# Side-chain changes in a nanobody directed at D-ribose pyranase

The target is D-ribose pyranase from Clostridia, possibly a single domain of it: MIKKGILHPQLKHVLTSIGHQDFLAMVDSGYCVPLGVERVDLAFLPNIPTMLQVLDGVLDELAVEKIILAEEIHEHAPEFLEEVRKRFPEGFPIEFVPHVQLKELIKQSKAVVRTGDFGTHYGNMVLVAGCVY

The starting binder is a nanobody (VHH) of 121 residues: QVQLVETGGGSVQAGDSLTLSCAASERVDSFSIMGWYRQVPGKEREPVAALRVVRDRTNYADSVEGRFTISRDNAKNTMYLRMSSLKPEDTAVYYCAARVSSYDRPGRFYWGQGTQVTVSS

Backbone model:
């Protein structure tokens, strides 16, 4: 048994089944998760867990080659964006797309993780699974 | 704050071997990822090798696979990069990097100061 790592059974299962270049989406507590995509519900209370807490746990176990964020994050959540950047090495690929396009990418995800995030505007993200991180 | 210190860089001839060391200020098992990056002047840092601590998995950039080996000595809080069959194209500043495990703090990356490796033809 691993002494550290994700304890949530459904999320752990998702992470062990993700293949190279699959998408994993992480969304705020109010996001309408699309039908037909596996939903992993972590939201317990507002900001428990936060988006960054979930991101940190996922990055402890999943290799990620690119992250996709909404363009609107630059104006609406710059401090949150900076915290996201600190989780990745310098020069890490970050793709910004309009929020409406991000929603289409979320529909293509292996799973959508609904976090407790409350109040972060345009902080939803798609992680692209990779090999070297 | 985490400190990483690289040693072992230097000048060698093509075909030679070198081993780089990265001494960490914390135990190796407090990190989720440890790895090596390299940077040629005017270019962005690129990943070379990584060790995912939880599963003890290693990954390598295509350009170094089969020639470079990442390893660790937990008792010494040290990670190594053994570089063999060195080529002039391997000339770069090599950086040790590590991401802390996120269980009691944010999972941020930390960097060493870098060590120069120069490979002459």
């Amino acid at each position: 048994m691993i002494k550290k790592g994700i304890l949530h059974p459904q999320l752990k299962h998702v992470l062990t089944s993700i293949g190279h270049q699959d998408f994993l989406a992480m969304v705020d507590s109010g996001y309408c998760v699309p039908l037909g995509v596996e939903r992993v519900d972590l939201a317990f209370l507002p900001n428990i867990p936060t988006m960054l807490q979930v991101l940190d746990g996922v990055l402890d176990e999943l290799a990620v080659e690119k992250i996709i964020l909404a363009e609107e994050i630059h104006e609406h959540a710059p401090e949150f964006l900076e915290e996201v950047r600190k989780r990745f090495p310098e020069g890490f690929p970050i793709e910004f797309v309009p929020h409406v396009q991000l929603k289409e990418l979320i529909k293509q995800s292996k799973a959508v993780v609904r976090t407790g995030d409350f109040g972060t505007h345009y902080g939803n993200m798609v992680l692209v699974a990779g090999c070297v991180y | 704050q985490v400190q990483l210190v690289e040693t072992g860089g230097g000048s060698v001839q093509a075909g030679d071997s070198l081993t780089l060391s990265c001494a960490a200020s914390e135990r190796v098992d407090s990190f989720s990822i440890m790895g090596w990056y390299r940077q040629v002047p005017g270019k962005e840092r690129e990943p070379v090798a990584a060790l995912r601590v939880v599963r003890d998995r290693t990954n390598y950039a295509d350009s170094v696979e089969g020639r470079f080996t990442i390893s660790r000595d937990n008792a010494k809080n040290t990670m190594y990069l053994r570089m063999s069959s060195l080529k002039p194209e391997d000339t770069a500043v090599y950086y040790c990097a590590a991401r802390v495990s996120s269980y009691d703090r944010p999972g941020r990356f930390y960097w060493g100061q870098g060590t120069q490796v120069t490979v002459s033809s």

Numbering runs sequentially along each chain rather than following an antibody scheme. The target site includes an acidic helical stretch with Asp56, Leu59, Asp60 and Glu61, and another helical patch with Glu83, Lys86 and Arg87. Loops contribute Lys4 and the largely nonpolar Ala63, Phe88, Pro89, Cys131, Val132 and Tyr133. The nanobody meets this surface with its CDR loops and the framework residues Tyr37, Pro47 and Trp111.

All structures and binding effects described here come from calculation, with no measurement behind them. Each mutant is made from, and compared with, the best design so far, called the parent.

## 1. Tyr103 to Arg and Gly107 to Glu

Changing Tyr103 to Arg and Gly107 to Glu, both in CDR3, is predicted to be severely damaging. In the parent, Tyr103 only grazes the target's Lys4, while the Gly107 backbone hydrogen-bonds to the target's Asp56. The mutant yields no reliable pose. A glutamate beside Asp56 could be repelled, but the changes cannot be judged separately.

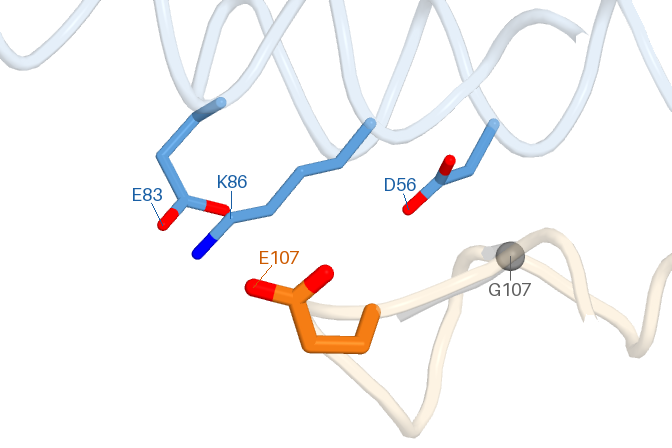
Gly107 to Glu, laid onto the parent's pose near target Asp56, Glu83 and Lys86, with the old side chain gray, the new one orange and target residues blue. Throughout, dashed lines are the polar contacts of just the one model drawn; the discussion ignores those that don't recur across predictions.

## 2. Ser30 to Asp and Ser32 to Thr

With Ser30 changed to Asp and Ser32 to Thr in CDR1, the modelled interaction gets stronger. Position 30 still only brushes the target's Lys4, and Thr32 keeps the serine's hydrogen bond and packing with the target's Asp60. Elsewhere, binder Arg52 gains packing on target Glu61, and binder Val54 on target Lys4 and Gly5. Aspartate may complement the lysine's charge, and threonine may hold its hydroxyl more steadily, but neither is tested alone. Both changes pass into the new parent.

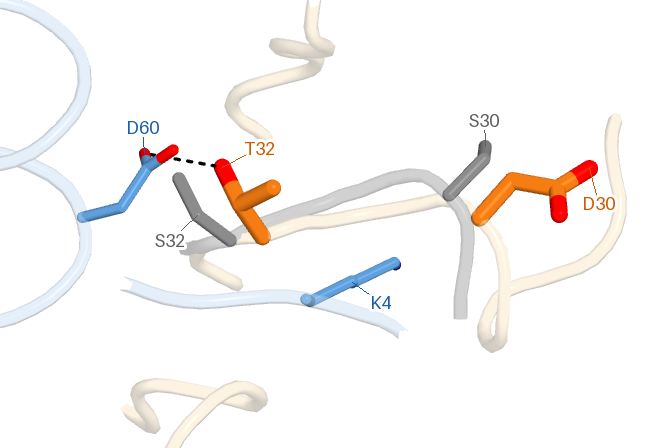
Ser32 to Thr and Ser30 to Asp, with target Lys4 and Asp60.

## 3. Gly107 to Lys

Changing Gly107 to Lys is computed to be highly unfavorable. The glycine's backbone bond to the target's Asp56 gives way to a complex that cannot be placed with confidence. Since a positive charge ought to suit this acidic patch, the difficulty probably lies in space or loop shape.

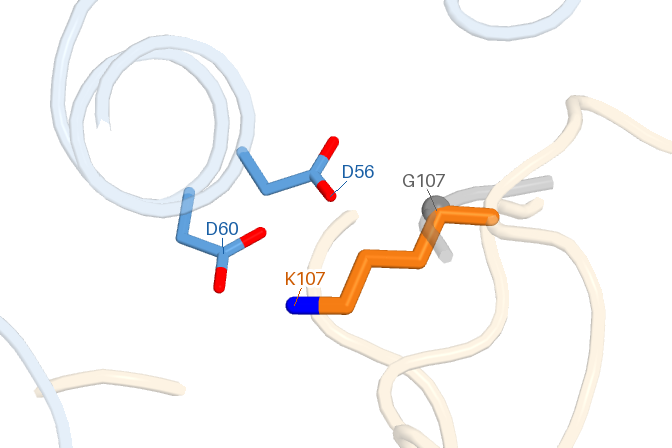
Gly107 to Lys, with target Asp56 and Asp60.

## 4. Gly107 to Thr

The mutant carrying Gly107 to Thr is far inferior by the score. Again no dependable pose emerges. Even a small, neutral side chain is rejected, which suggests that CDR3 needs glycine's compactness or backbone freedom to approach the target's Asp56.

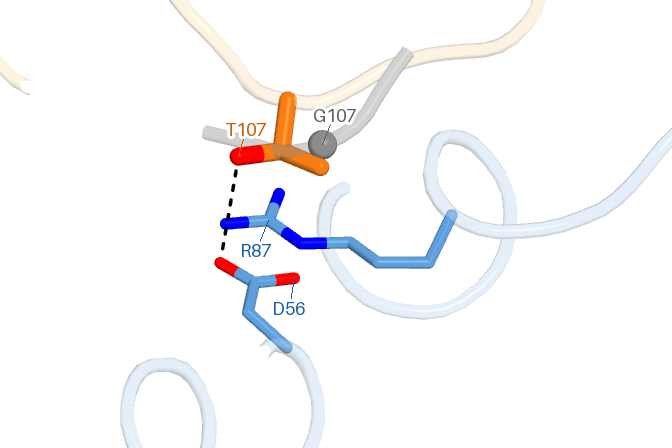
Gly107 to Thr, with target Asp56 and Arg87.

## 5. Arg55 to Val

Changing Arg55 to Val in CDR2 is predicted to stabilize the complex. The arginine hydrogen-bonds to the backbone of the target's Glu61, whereas valine packs against that residue. Binder Arg52 gains packing on target Asp60 and Leu62 but loses it on Tyr133, which binder Phe109 now touches. Binder Val54 leaves target Lys4 and Gly5.

In the starting design Arg55 lies near the target's Lys12, so removing its charge may relieve repulsion and let the loop settle. Val55 is carried forward.

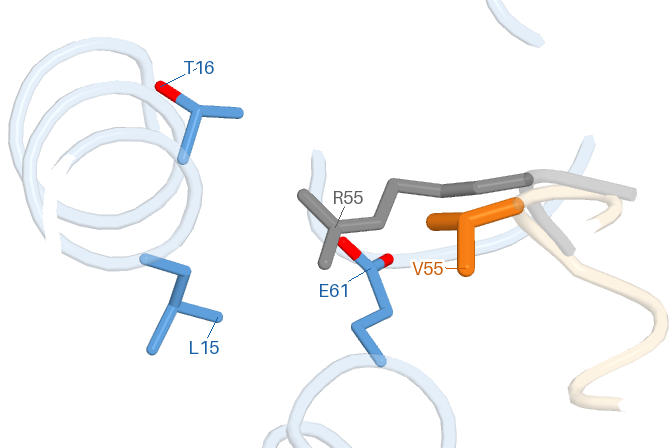
Arg55 to Val, with target Leu15, Thr16 and Glu61.

## 6. Ser101 to Ile

When Ser101 in CDR3 becomes Ile, the modelled interaction gets much weaker. Serine lightly touches the target's Asp56 and Asp60; isoleucine makes no lasting contact, although binder Ile33 gains packing on target Tyr133. A branched hydrocarbon may sit poorly beside carboxylates, but the contacts do not account for so large a loss.

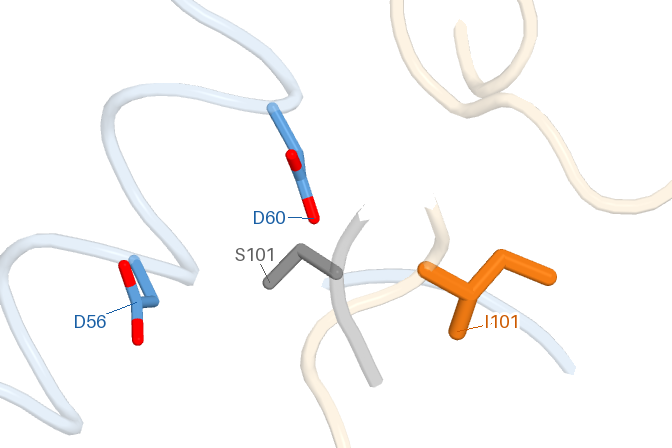
Ser101 to Ile, with target Asp56 and Asp60.

## 7. Arg52 to Trp and Gly107 to Asn

Together, Arg52 to Trp in CDR2 and Gly107 to Asn are predicted to destabilize the complex greatly. Arg52 hydrogen-bonds to the target backbone at Leu59, Leu62 and Val132. Tryptophan packs on target Glu61, Leu62, Ala63 and Tyr133 but makes none of those bonds. Asn107 both bonds to and packs on the target's Asp56, while binder Phe109 loses its packing on target Arg87. Either the missing arginine bonds or the loss of glycine could be responsible.

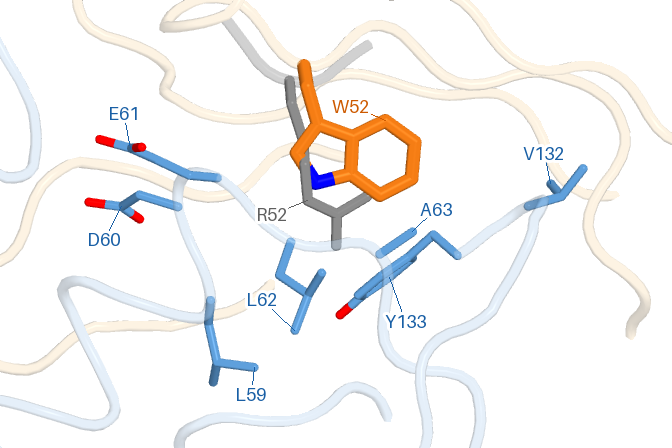
Arg52 to Trp, with target Leu59 to Ala63, Val132 and Tyr133.

## 8. Arg108 to Glu

Changing Arg108 to Glu in CDR3 is predicted to be very damaging. Arginine forms a salt bridge with the target's Glu83 and packs on Lys86, despite the like charges of Lys86 and Arg87. Glutamate makes only glancing contact with Lys86. Binder Tyr37 also loses packing on target Pro89, and binder Phe109 on target Arg87. The salt bridge and packing appear to be worth more than matching the nearby positive charges.

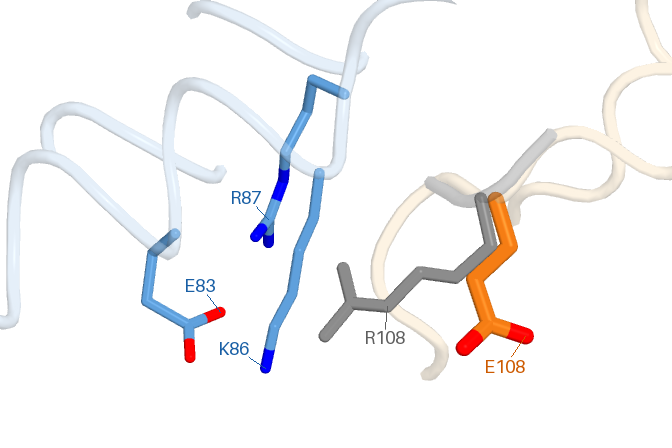
Arg108 to Glu, with target Glu83, Lys86 and Arg87.

## 9. Gly107 to Pro and Arg108 to Met

The combination of Gly107 to Pro and Arg108 to Met is computed to be strongly unfavorable. Proline packs on the target's Asp56 and Arg87 but, lacking an amide hydrogen, cannot donate glycine's backbone bond. Methionine has no persistent contact, so the bridge to target Glu83 disappears too. Binder Val54 shifts from target Glu61 to Lys4. Both lost polar links plausibly contribute.

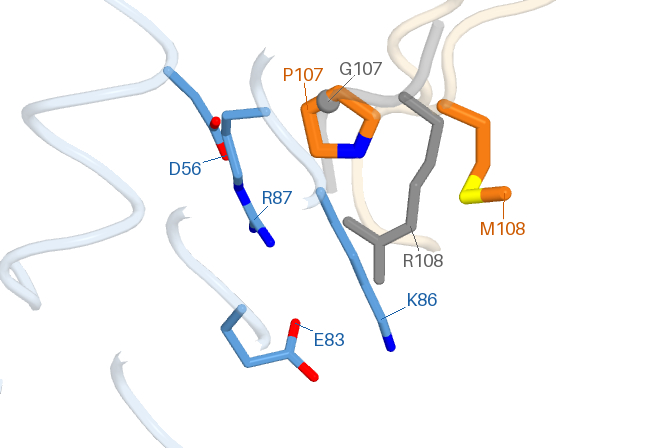
Gly107 to Pro and Arg108 to Met, with target Asp56, Glu83, Lys86 and Arg87.

## 10. Val54 to Pro

Changing Val54 to Pro in CDR2 gives a mutant that is markedly inferior by the score. Valine packs on the target's Glu61, and proline on Lys4 instead. Binder Arg52 trades its bond to the target's Leu59 backbone for one to the Asp60 backbone, and stops packing on Asp60 and Leu62. Proline's ring probably reshapes the loop and displaces the arginine.

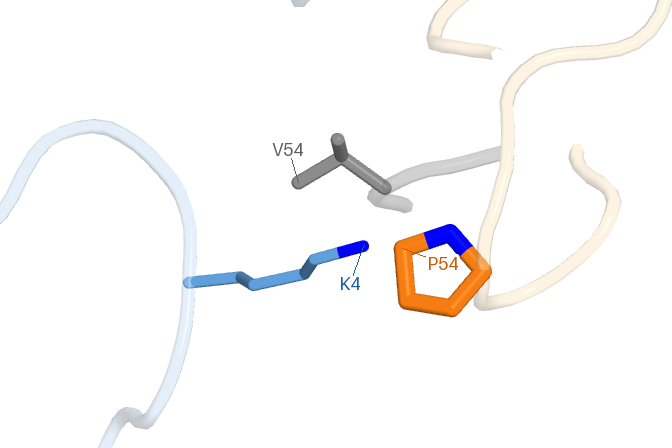
Val54 to Pro near target Lys4, with the old binder laid onto the new pose.

## 11. Phe109 to Trp

Changing Phe109 to Trp in CDR3 is predicted to be advantageous. Phenylalanine packs on the target's Arg87, Phe88, Pro89 and Tyr133. Tryptophan keeps the packing on Phe88 and Pro89, gives up the rest, and hydrogen-bonds to the Arg87 backbone. Its indole offers a donor as well as an aromatic face, which likely suits a nonpolar patch edged by a carbonyl. Trp109 joins the parent.

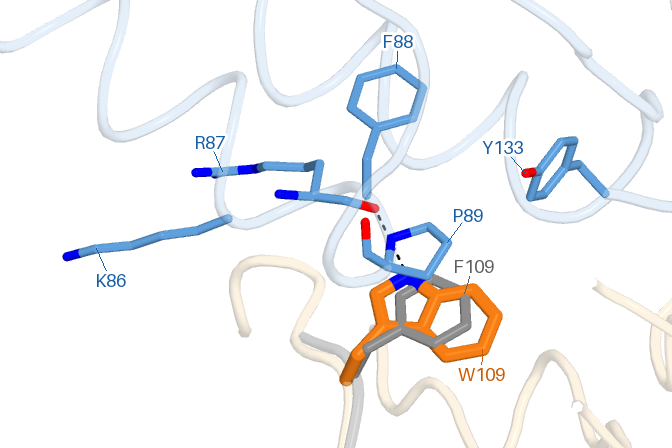
Phe109 to Trp, with target Lys86, Arg87, Phe88, Pro89 and Tyr133.

## 12. Thr32 to Tyr

Changing Thr32 to Tyr is predicted to destabilize the complex severely. Threonine bonds to and packs on the target's Asp60, whereas the mutant has no trustworthy pose. Tyrosine also carries a hydroxyl, but at the end of a bulky ring that probably overshoots a space fitting serine or threonine.

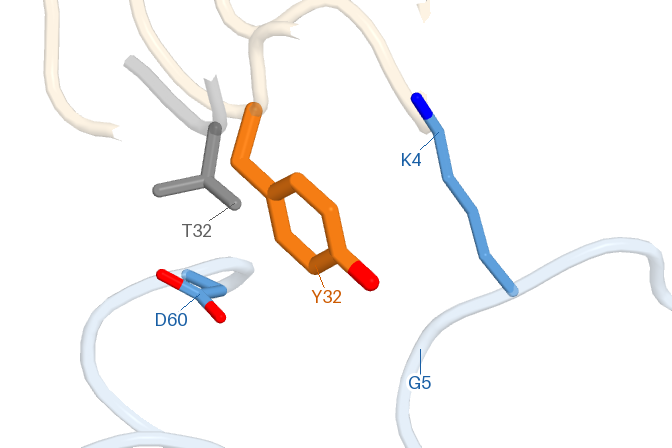
Thr32 to Tyr, with target Lys4, Gly5 and Asp60.

## 13. Arg52 to His and Arg108 to Lys

With Arg52 changed to His and Arg108 to Lys, the modelled interaction gets far weaker. Histidine keeps the bond to the target's Tyr133 backbone and much of the packing, but loses the bonds to Leu59 and Leu62. Binder Asn59 also loses its bond to target Cys131. Lys108, though positive, makes no bridge to target Glu83 and just skims Lys86. Arginine's reach and broad guanidinium group may matter at both positions, but their shares are unresolved.

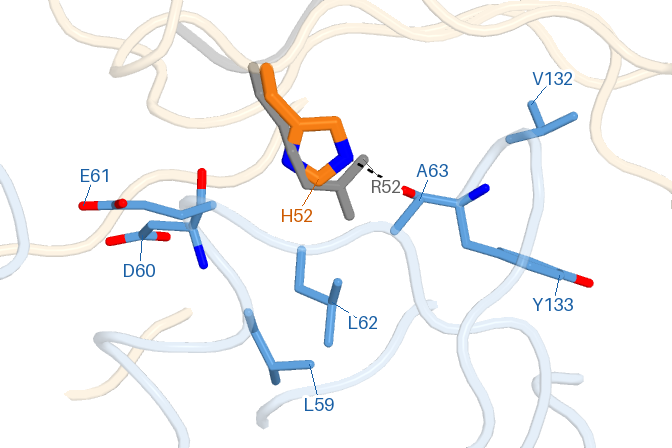
Arg52 to His, with target Leu59 to Ala63, Val132 and Tyr133.

## 14. Arg99 to Lys and Tyr103 to Phe

Changing Arg99 to Lys and Tyr103 to Phe in CDR3 is computed to be highly unfavorable. Arg99 forms salt bridges with the target's Asp56 and Asp60, bonds to the backbones of Asp56 and Arg87, and packs on Leu59. Tyr103 only brushes target Gln53. No reliable pose remains. Lysine's single amino group is unlikely to sustain arginine's network, making it the likelier, though unproven, cause.

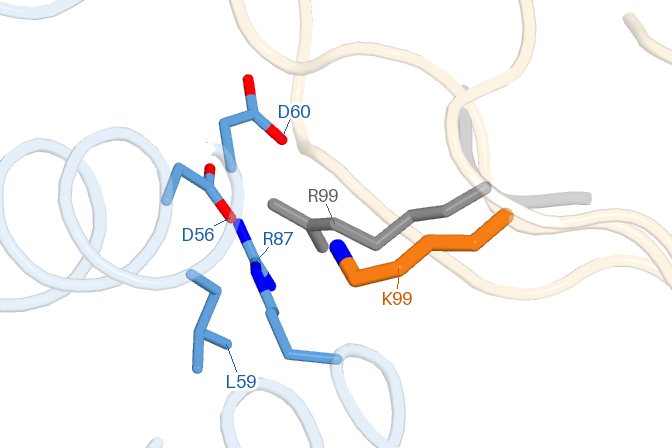
Arg99 to Lys, with target Asp56, Leu59, Asp60 and Arg87.

## 15. Phe31 to Leu

Changing Phe31 to Leu in CDR1 is predicted to be tolerated, with essentially no difference. Neither residue contacts the target consistently, so exchanging one hydrophobic side chain for another probably leaves the interface undisturbed. The parent keeps Phe31.

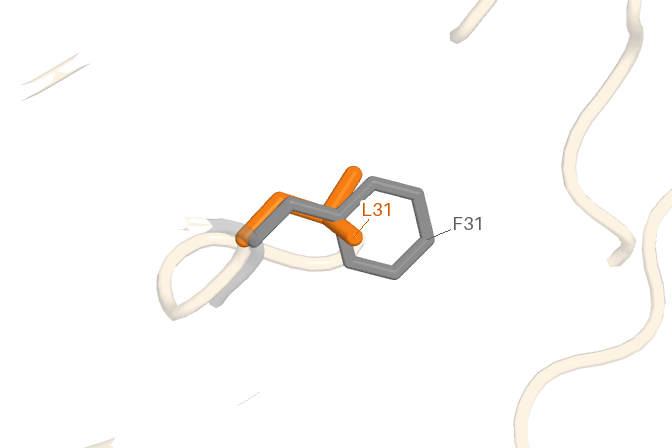
Phe31 to Leu, with no target residue close enough to be drawn.

## 16. Asp104 to Leu

The mutant with Asp104 changed to Leu in CDR3 is much inferior by the score. Neither side chain holds a steady contact with the target. Nevertheless, binder Arg52 loses its packing on target Asp60 and its bond to the Tyr133 backbone, and binder Asn59 stops packing on target Val132. Aspartate may support the shape of CDR3, with indirect effects on CDR2.

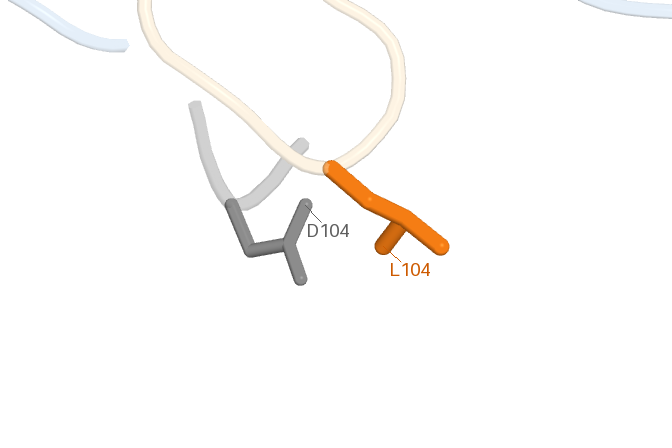
Asp104 to Leu, with no target residue near enough to appear.

## 17. Arg108 to Asn

Changing Arg108 to Asn is predicted to be damaging, though less so than glutamate in the earlier parent. The short amide forfeits the salt bridge to the target's Glu83 and scarcely reaches Lys86. As with the other replacements here, the loss of arginine's long-reaching contacts is a plausible cost.

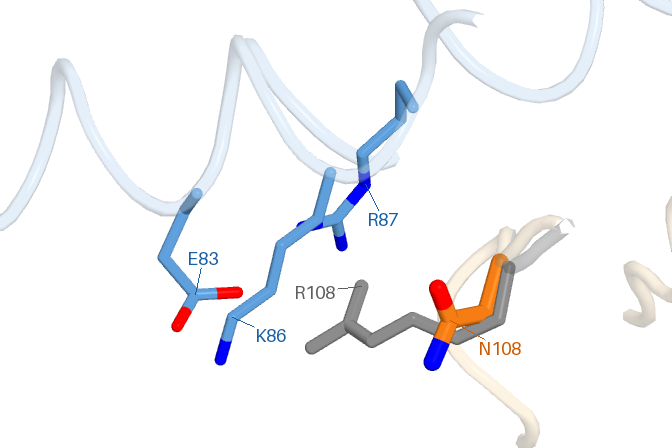
Arg108 to Asn, with target Glu83, Lys86 and Arg87.

## 18. Ala50 to Ser and Arg99 to Ser

Changing Ala50 to Ser in CDR2 and Arg99 to Ser is predicted to destabilize the complex greatly. The mutant cannot be posed with confidence. Ala50 has only marginal contact with the target's Val132, whereas Arg99 ties together target Asp56, Asp60 and Arg87. Serine has neither the charge nor the length for that role, although an effect of Ser50 cannot be excluded.

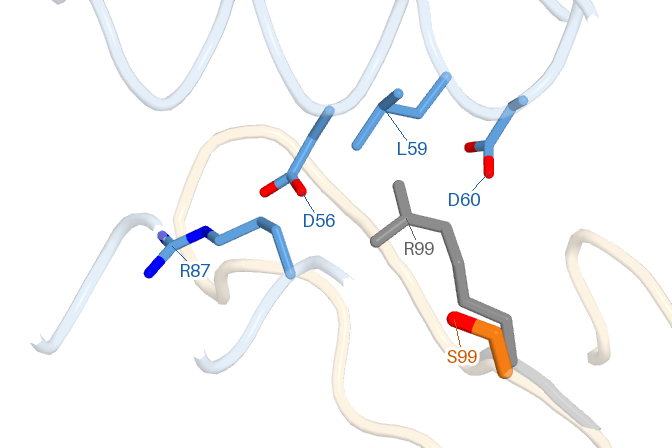
Arg99 to Ser, laid onto the parent's pose near target Asp56, Leu59, Asp60 and Arg87.

## The resulting design and the target's preferences

The best design comes from mutant 11 and combines Ser30 to Asp, Ser32 to Thr, Arg55 to Val and Phe109 to Trp. It is far superior to the start by the score, and its interface is predicted with confidence.

Its sequence is: QVQLVETGGGSVQAGDSLTLSCAASERVDDFTIMGWYRQVPGKEREPVAALRVVVDRTNYADSVEGRFTISRDNAKNTMYLRMSSLKPEDTAVYYCAARVSSYDRPGRWYWGQGTQVTVSS

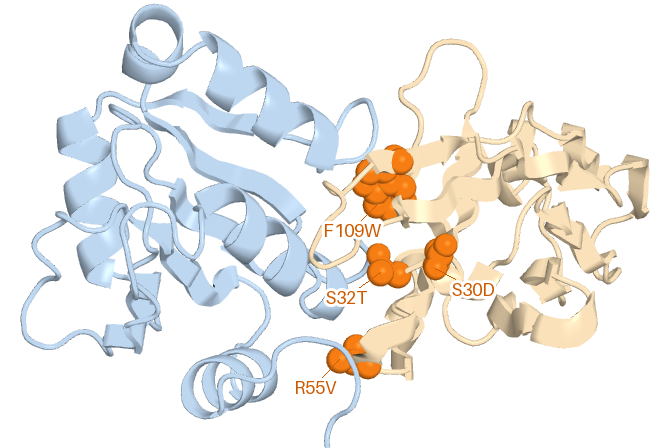
The final complex, with the target pale blue, the binder pale orange and the side chains that differ from the start as orange spheres.

The predictions favor arginine at binder positions 52, 99 and 108. Arg52 bonds to the target backbone at Leu59, Leu62 and Tyr133, Arg99 pairs with target Asp56 and Asp60, and Arg108 reaches target Glu83. Only Arg108 is tested in isolation. The acidic helix also appears to prefer small binder residues beside it: Thr32 against Asp60, Gly107 against Asp56, and Ser101 nearby.

Nonpolar packing completes the modelled interface. Binder Val54 and Val55 rest on target Glu61, and Trp109 covers target Phe88 and Pro89 while bonding to the Arg87 backbone. The binder's Tyr37, Pro47, Asn59 and Trp111, never varied, meet target Pro89 and Cys131 to Tyr133.

The predictions argue against replacing Gly107, adding bulk at 32 or 101, placing proline at 54, or exchanging the key arginines, even for lysine. They also favor keeping Asp104, which seems to matter without steadily touching the target.